The starting design was an 88-residue helical minibinder that rested its third and fourth helices against MntR, a bacterial transcriptional regulator.

Target sequence: MPRSGKRLSASLEDYLETIHHIVEEKQVARAKEIATRLKVSRSSVTEAFRSLSQKGLINYAPYEVITLTPAGTKVARDVIRRHQALKDFFLRVLAVEEELAEEGACQIEHTAPRPIIERLSLLMNYLDECPQGGADWIKNFNRYCQTGKTPDKCRECQNTNDNQ

Starting binder sequence: DDEIEEKIEEAEKAKDIDEAFSYLQELEQKIDEASAEGLEKLMRVVLEQLDRLEDAAENGEDDEEIRYYLRFLGALARRIINLLRARQ

In silico complex, binder last:
């Protein structure tokens, strides 16, 4: 549960996420592909494998074949959830371009406390489900970002009756 | 056992991935009967085919057949590892 815990570095979380993705595609992960995807050396991958295996998060088989333990899968899924929630919030609520949203999610996902990320997800759900102007809120916020001005509240919105 | 070892050697000597794959499919059905030594030899063959297909995929040959072979070989590798662990 501790996102910023002293147990896992951001780097090791990136390895677990990458391993999870590869295992979903191919059933096993191997050092060559991990090194390619993360743009790191083979020796760095081997060092990470040693650390992750010592922590009980991967199965480091004698043939350089990697799978996740149940504990490793749980960690990888939590990282992926954080990434997706952050990216979706940046794209859909803040209307940030996809490449920037991806970069921001990658940079923040390792340190953001889980309860804050959960609130971001709930806010997105609320905006999607609210009949009284979730989409208008996002549009008006984007206009504010461009102009520094809030909408004219007399023009398009009455208090509670504008949801008709 | 001798039949399984013979098929492992045939898979090792296969000319191309399609021939190797045919032997590997037959072996997969009998894998529980393989000795630990046979499993280790089979694993080396599987890893060799994975290397060949991963190289092909990197060179832009990303089709459904290559992806299918990769998933099959990965699943076979995982199963071999599990069997070897069970036998210690």
């Amino acid at each position: 549960m501790p996102r910023s815990g002293k147990r896992l570095s951001a780097s090791l979380e990136d390895y677990l996420e990458t391993i999870h993705h590869i295992v979903e595609e191919k059933q096993v992960a191997r050092a060559k592909e991990i090194a390619t995807r993360l743009k790191v050396s083979r020796s760095s991958v081997t060092e990470a494998f040693r650390s992750l295996s010592q922590k009980g998060l991967i199965n480091y088989a004698p043939y350089e074949v990697i799978t996740l333990t149940p504990a490793g899968t749980k960690v990888a899924r939590d990282v992926i959830r954080r990434h997706q929630a952050l990216k979706d919030f940046f794209l859909r609520v803040l209307a940030v371009e996809e490449e920037l949203a991806e970069e921001g999610a990658c940079q923040i996902e390792h340190t953001a406390p889980r309860p804050i990320i959960e609130r971001l997800s709930l806010l997105m759900n609320y905006l999607d489900e609210c009949p009284q102007g979730g989409a208008d809120w996002i549009k008006n916020f984007n206009r504010y970002c461009q102009t520094g001005k809030t909408p004219d509240k007399c023009r398009e919105c009455q208090n509670t009756n504008d949801n008709q | 056992d001798d039949e399984i070892e013979e098929k492992i050697e045939e898979a090792e000597k296969a000319k191309d991935i399609d021939e190797a794959f045919s032997y590997l499919q037959e072996l997969e059905q009998k894998i529980d009967e393989a000795s630990a030594e046979g499993l280790e030899k089979l694993m080396r063959v599987v890893l060799e085919q994975l290397d060949r297909l991963e190289d092909a995929a990197e060179n832009g040959e990303d089709d459904e057949e290559i992806r299918y072979y990769l998933r099959f070989l990965g699943a076979l590798a995982r199963r071999i590892i599990n069997l070897l662990r069970a036998r210690q």

On helix 3, the binder's Met43 and Leu47 lay against the target's Tyr63, with Met43 also reaching Val65. Further along, the binder's Leu50 leaned on the target's Arg30, and Asp51, Glu54 and Asp55 formed salt bridges with a basic patch made of the target's Lys26, Arg30 and Lys32. On helix 4, the binder's Ala75 and Arg78 met the target's Gln27 loop, while Ile81 covered the target's strand residues Ala61 and Val65. All structures and binding effects here came from computation, so they are plausible estimates and not measurements.

The first mutant, R78I, left the modelled interface about as good as before. The binder's Arg78 had hydrogen-bonded to the target's Gln27, including its backbone, and rested on Thr67. Isoleucine gave that up for nonpolar contact with Gln27 and Val28, apparently an even trade. The starting design remained the running best.

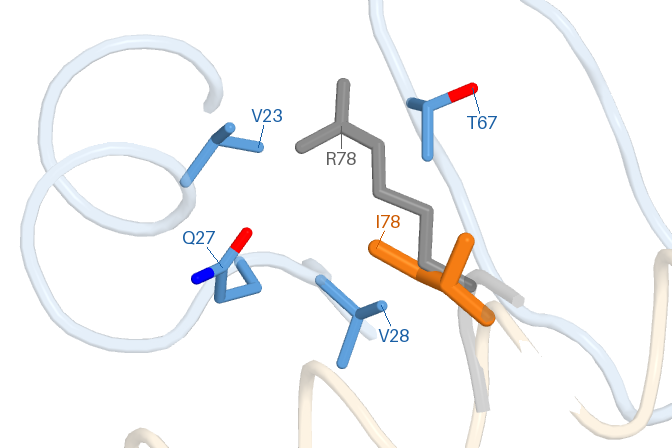
R78I beside the target's Val23, Gln27, Val28 and Thr67, with the old side chain in gray, the new one in orange and target residues in blue. These views use one predicted model apiece and draw its polar contacts as dashes; the text counts only contacts that most of the models share.

E40F, on helix 3, was disfavored by the calculation. The binder's Glu40 had only grazed the target's Tyr63. An aromatic partner for that ring was chemically plausible, but the mutant could not be placed with confidence, leaving no contacts to explain the result. The edit was dropped.

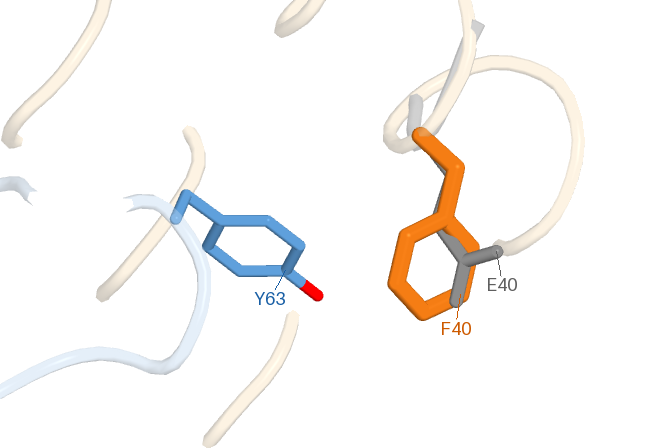
E40F near the target's Tyr63.

With G74Y/R79K, both on helix 4, the modelled interface improved. Gly74 had hardly reached the target's Lys26, Gln27 and Val28, whereas tyrosine lay against Lys26 and Val28. A ring can cover both a valine and the hydrocarbon stem of a lysine, and tyrosine also suits a helix better than glycine does. Position 79 had no lasting target contact as either residue, so Tyr74 looked the likelier cause, though this mutant could not separate the edits.

Elsewhere, the binder's Glu40, Arg44 and Leu47 picked up contacts with the target's Pro62, Tyr63 and Val65, respectively. The binder's Glu54 was no longer close to the like-charged target Glu33, and Asp55 lost its bridge to the target's Lys32. This mutant became the running best.

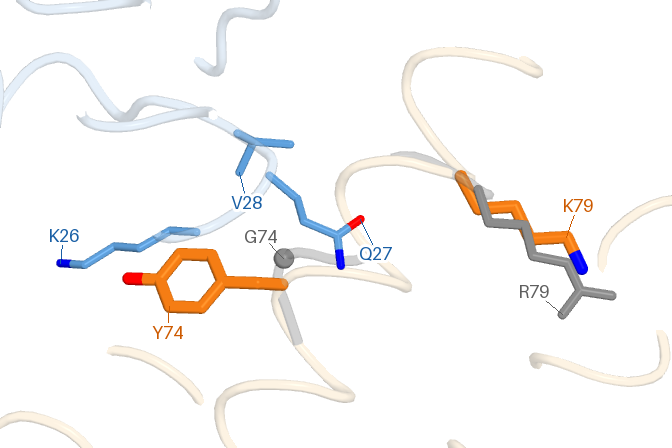
G74Y/R79K, shown with the target's Lys26, Gln27 and Val28.

M43F was expected to hurt binding. Phenylalanine kept the methionine's contacts with the target's Tyr63 and Val65 and added Pro62. However, the binder's Glu40 came off Pro62, Ala77 came off the target's Val28, and Asp51 lost a salt bridge to Lys32. The rigid ring may have shifted the binder where flexible methionine could adapt. Met43 stayed.

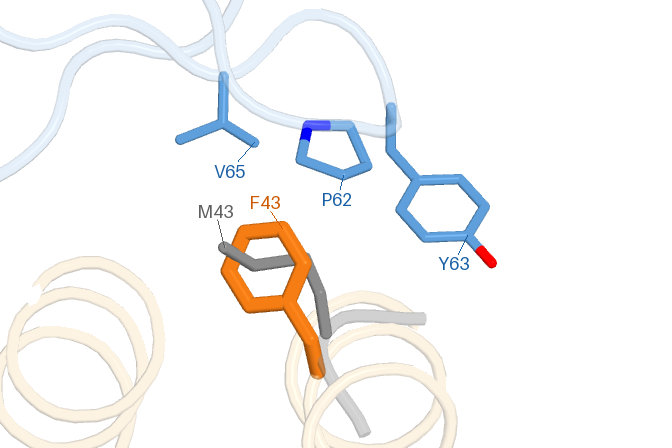
M43F against the target's Pro62, Tyr63 and Val65.

The calculation strongly disfavored L50F. In the running best, the binder's Leu50 only brushed the target's Arg30. Although aromatic rings often stack on arginine, this mutant had no reliable pose. Perhaps the ring did not fit, but that was only an inference, and leucine was retained.

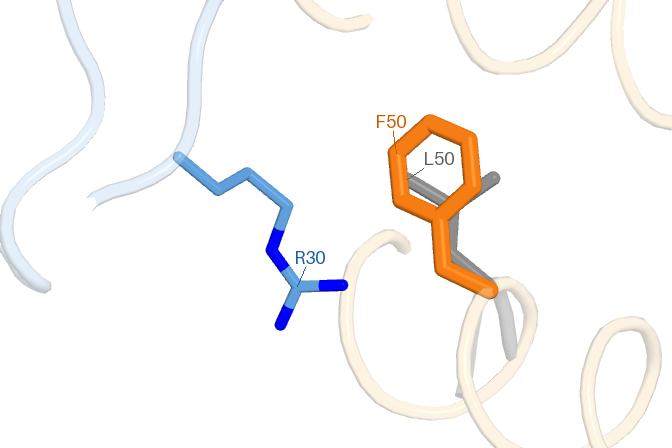
L50F laid onto the earlier design's pose, next to the target's Arg30.

Under M43F/L47Y the modelled interface deteriorated sharply. Phe43 again touched the target's Pro62, Tyr63 and Val65, while Tyr47 kept Tyr63 and Val65 but lost the leucine's contact with Arg30. The binder's Asp55 gained a bridge to the target's Lys32 and Tyr74 reached Arg30, but the Glu40 contact with Pro62, the Asp51 bridge to Lys32 and the Ile81 contact with Val65 all went. Since M43F alone had cost less, Tyr47 seemed to add to the penalty, possibly by crowding a ring one helical turn away. Neither edit was kept.

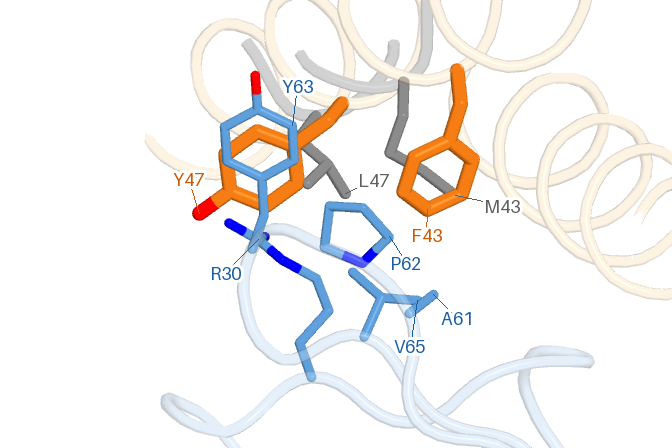
M43F/L47Y with the target's Arg30, Ala61, Pro62, Tyr63 and Val65.

A77Y, on helix 4, was predicted to hurt a great deal. The binder's Ala77 had sat against the target's Val28, and the tyrosine mutant gave no trustworthy pose. Where a methyl group already reaches the target, there is probably little space for a ring. Alanine stayed.

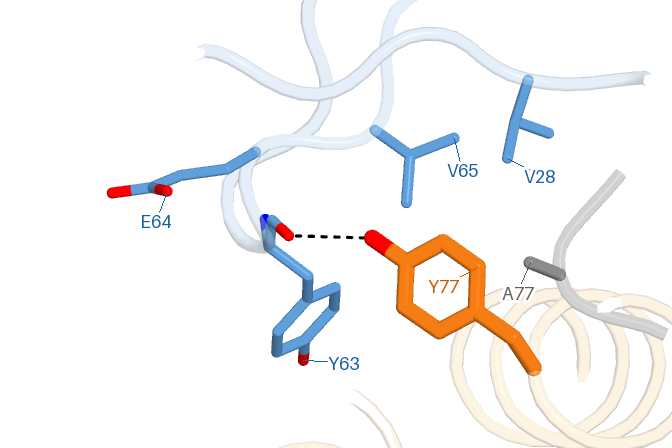
A77Y among the target's Val28, Tyr63, Glu64 and Val65.

R78M was also heavily disfavored. Methionine still touched the target's Val28 and Thr67, but lost all contact with Gln27, including arginine's hydrogen bond to its backbone. The binder's Tyr74 gained Arg30, while Ala77 and Ile81 left Val28 and Glu40 left Pro62. The hydrogen bond was unlikely to be the whole story, since isoleucine had done without it. Isoleucine had kept touching Gln27, which may have mattered, although it was tested before Tyr74 was present. Arg78 was retained.

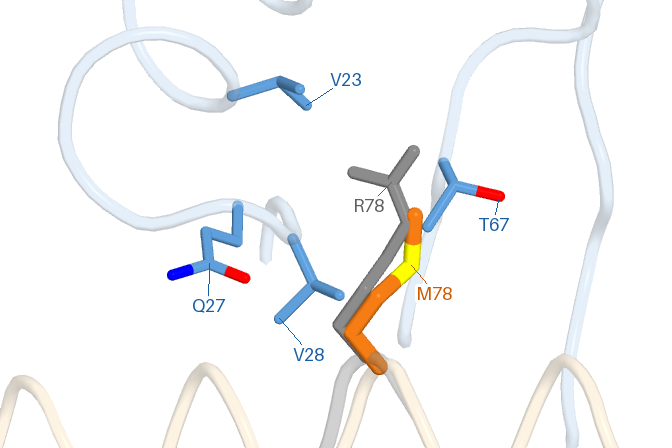
R78M beside the target's Val23, Gln27, Val28 and Thr67.

L47V was expected to help. The binder's Leu47 had pressed on the target's Arg30, Tyr63 and Val65, and the shorter valine only skimmed them. In exchange, the binder's Leu50 and Tyr74 both settled onto Arg30. Trimming this side chain plausibly let its neighbors seat better, which agreed with the poor showing of the bulkier tyrosine. The new running best carried G74Y/R79K/L47V.

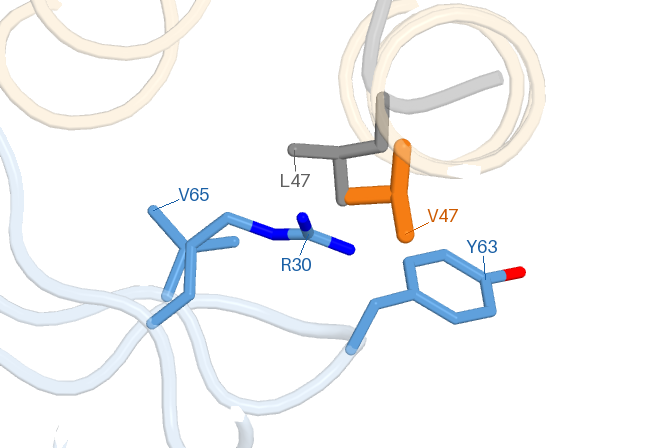
L47V facing the target's Arg30, Tyr63 and Val65.

R44Q/E54N, both on helix 3, made the modelled interface deteriorate. Gln44 kept the arginine's contact with the target's Tyr63 and added a hydrogen bond to it, and the binder's Arg85 gained one to the target's Asn59. But the short, neutral Asn54 made no stable contact where glutamate had paired with the target's Arg30, and Leu50 and Tyr74 slipped off Arg30 too. That loss was the likelier culprit, though the edits were not separated. Both were discarded.

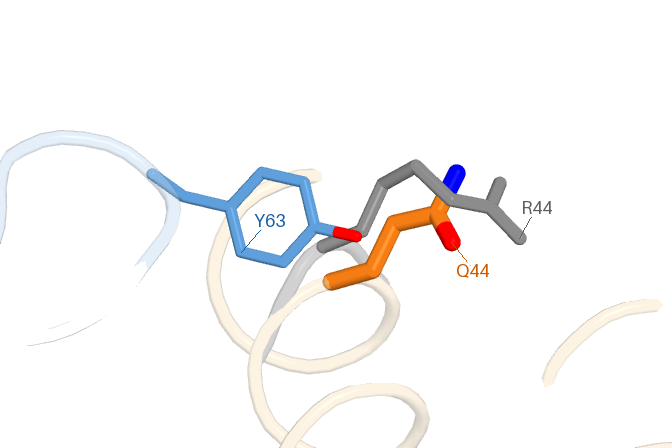
The R44Q edit next to the target's Tyr63.

E64R made no appreciable difference to predicted binding. This helix 4 position had no consistent target contact with either charge, which probably explained its tolerance. A hydrogen bond from the binder's Arg85 to the target's Asn59 appeared without evident benefit, and the running best was unchanged.

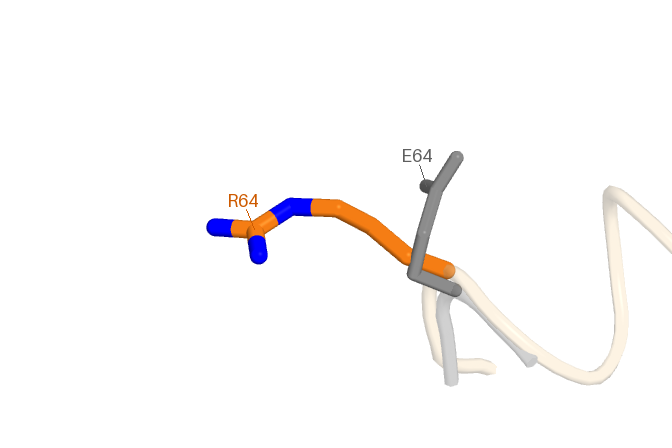
E64R, with no target residue close enough to be drawn.

For E54W, the calculation showed a steep deterioration. Tryptophan lay against the target's Lys32, but the glutamate's salt bridge to Arg30 was gone. A large neutral ring was apparently a poor substitute for a carboxylate facing this basic patch, so Glu54 stayed.

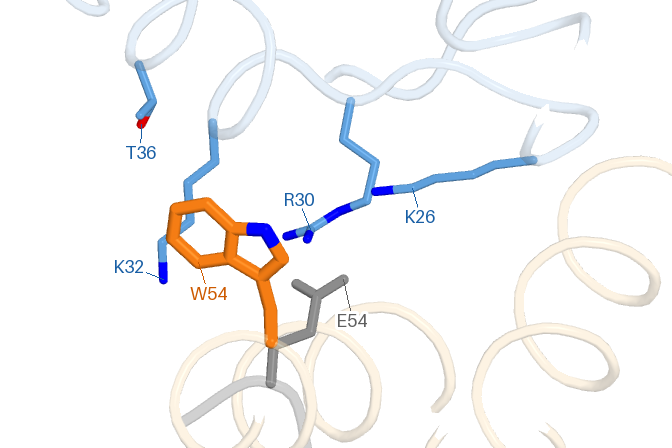
E54W near the target's Lys26, Arg30, Lys32 and Thr36.

I81Y was expected to hurt badly. The binder's Ile81 had nestled among the target's Val28, Ala61, Val65 and Ile66. Tyrosine kept only Ala61 of these, reaching instead to Thr67 and Asn59 and hydrogen-bonding to the Asn59 backbone. The binder's Glu40 and Ala77 also lost Pro62 and Val28, respectively. The new polar contact seemingly could not pay for abandoning a hydrophobic patch, and the edit was dropped.

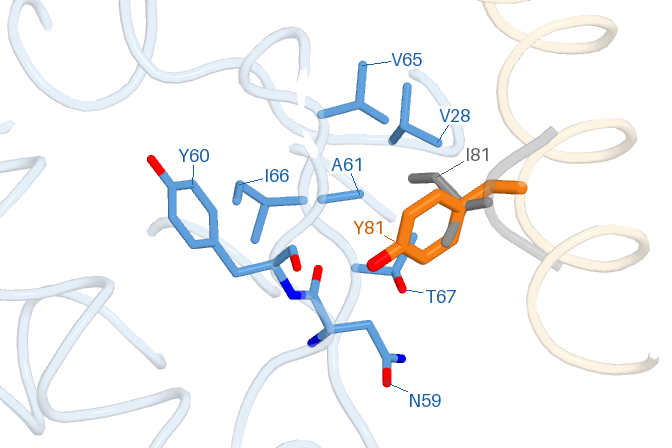
I81Y with the target's Val28, Asn59, Tyr60, Ala61, Val65, Ile66 and Thr67.

The reversion Y74G was strongly disfavored. Tyrosine had covered the target's Lys26, Val28 and Arg30, while glycine made only glancing contact with Lys26, Gln27 and Val28. The binder's Arg78 regained a hydrogen bond to Gln27 but left Val28. Because Lys79 remained in place, this mutant isolated Tyr74 as a major contributor to predicted binding, and it was kept.

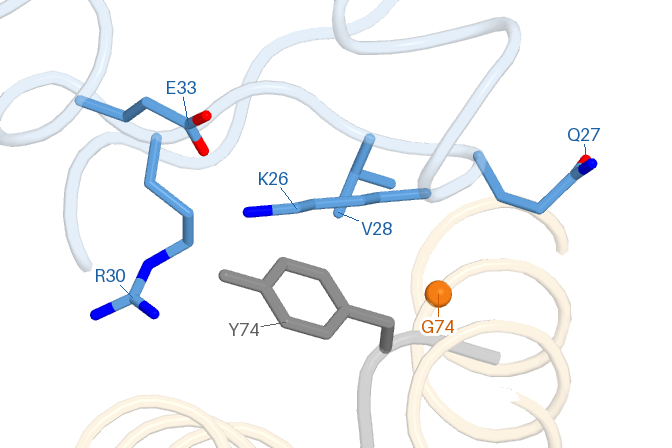
Y74G beside the target's Lys26, Gln27, Val28, Arg30 and Glu33.

With R44K/E54Q, predicted binding weakened. Lys44 rested on the target's Tyr63 much as arginine had. Gln54 reached the target's Arg30 with a hydrogen bond in place of the salt bridge, and the binder's Tyr74 lost Arg30. Glutamine is nearly glutamate's shape, so this suggested that the charge mattered, although a cost from Lys44 could not be excluded. Neither edit was carried forward.

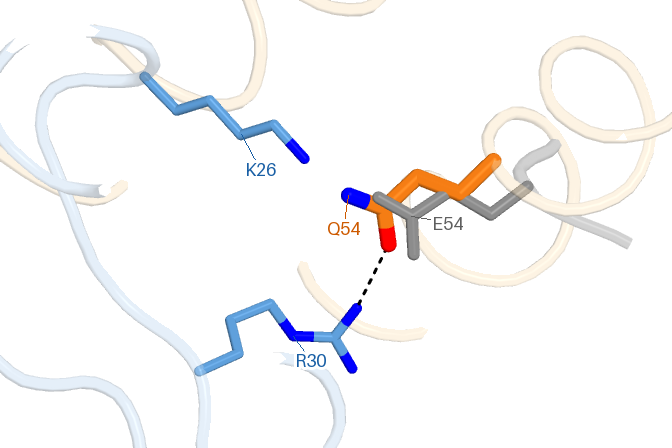
The E54Q edit with the target's Lys26 and Arg30.

R44L/L84F was neither favored nor disfavored. Leu44 kept the contact with the target's Tyr63, which the binder's Glu40 now touched too. On helix 4, Phe84 lay against the target's Pro62, which leucine had scarcely reached. Either the extra contact was worth little or the edits offset each other, and the running best stood.

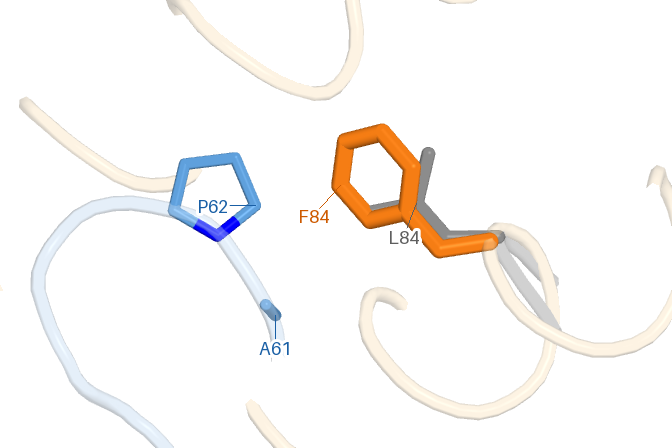
The L84F edit near the target's Ala61 and Pro62.

L50Y was expected to be very harmful. The binder's Leu50 by now sat against the target's Arg30, and tyrosine, like phenylalanine before it, left the pose uncertain. The two results together suggested too little room for a ring, so leucine stayed.

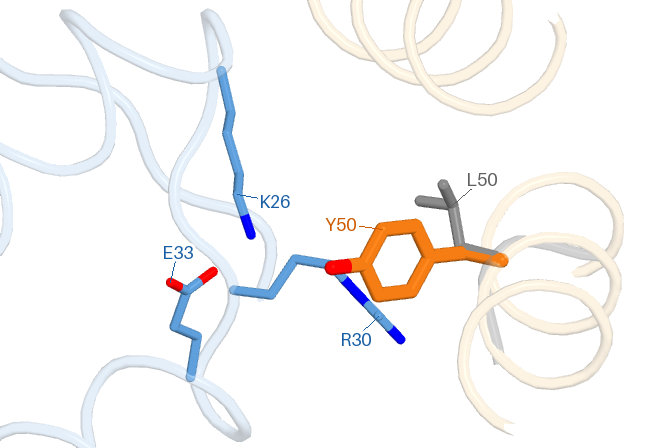
L50Y laid onto the earlier design's pose, with the target's Lys26, Arg30 and Glu33.

D55E left predicted binding essentially unchanged. The binder's Asp55 had been bridging to the target's Lys32 again in the running best, whereas the longer glutamate found no regular partner. That bridge had come and gone among the mutants and was probably dispensable. The edit was not adopted.

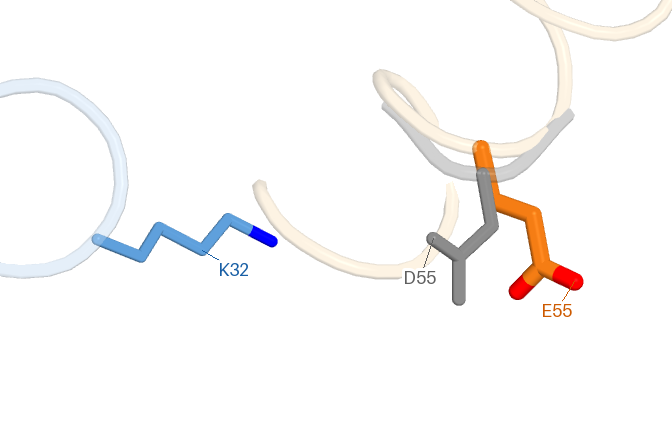
D55E near the target's Lys32.

The overall best was therefore L47V/G74Y/R79K, which the calculation favored by a wide margin over the start, with a confidently predicted interface.

Final binder sequence: DDEIEEKIEEAEKAKDIDEAFSYLQELEQKIDEASAEGLEKLMRVVVEQLDRLEDAAENGEDDEEIRYYLRFLYALARKIINLLRARQ

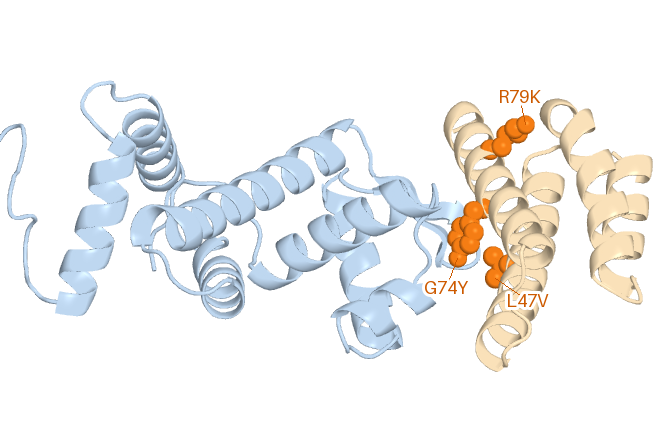
The whole final complex, with the target in pale blue, the binder in pale orange and the side chains that differ from the start as orange spheres.

Against this face of MntR, the predictions favored a binder that surrounded the target's Val28 and Arg30 with well-fitted side chains. On helix 4, that meant tyrosine at 74 across Lys26, Val28 and Arg30, a small residue at 77, a side chain at 78 that stayed on Gln27, as arginine did, and a branched aliphatic at 81 for the hydrophobic strand patch. On helix 3, they favored flexible methionine at 43 against the target's Tyr63 and Val65, compact valine at 47, leucine at 50, and an acid at 54 to pair with Arg30, with the binder's Asp51 also bridging to the basic patch.

Binder positions 44, 55, 64 and 84 appeared more forgiving, and Lys79 had no demonstrated role. The changes to avoid, by these predictions, were aromatic rings at 40, 43, 47, 50, 54, 77 and 81, methionine at 78, glycine at 74, and probably any loss of the negative charge at 54.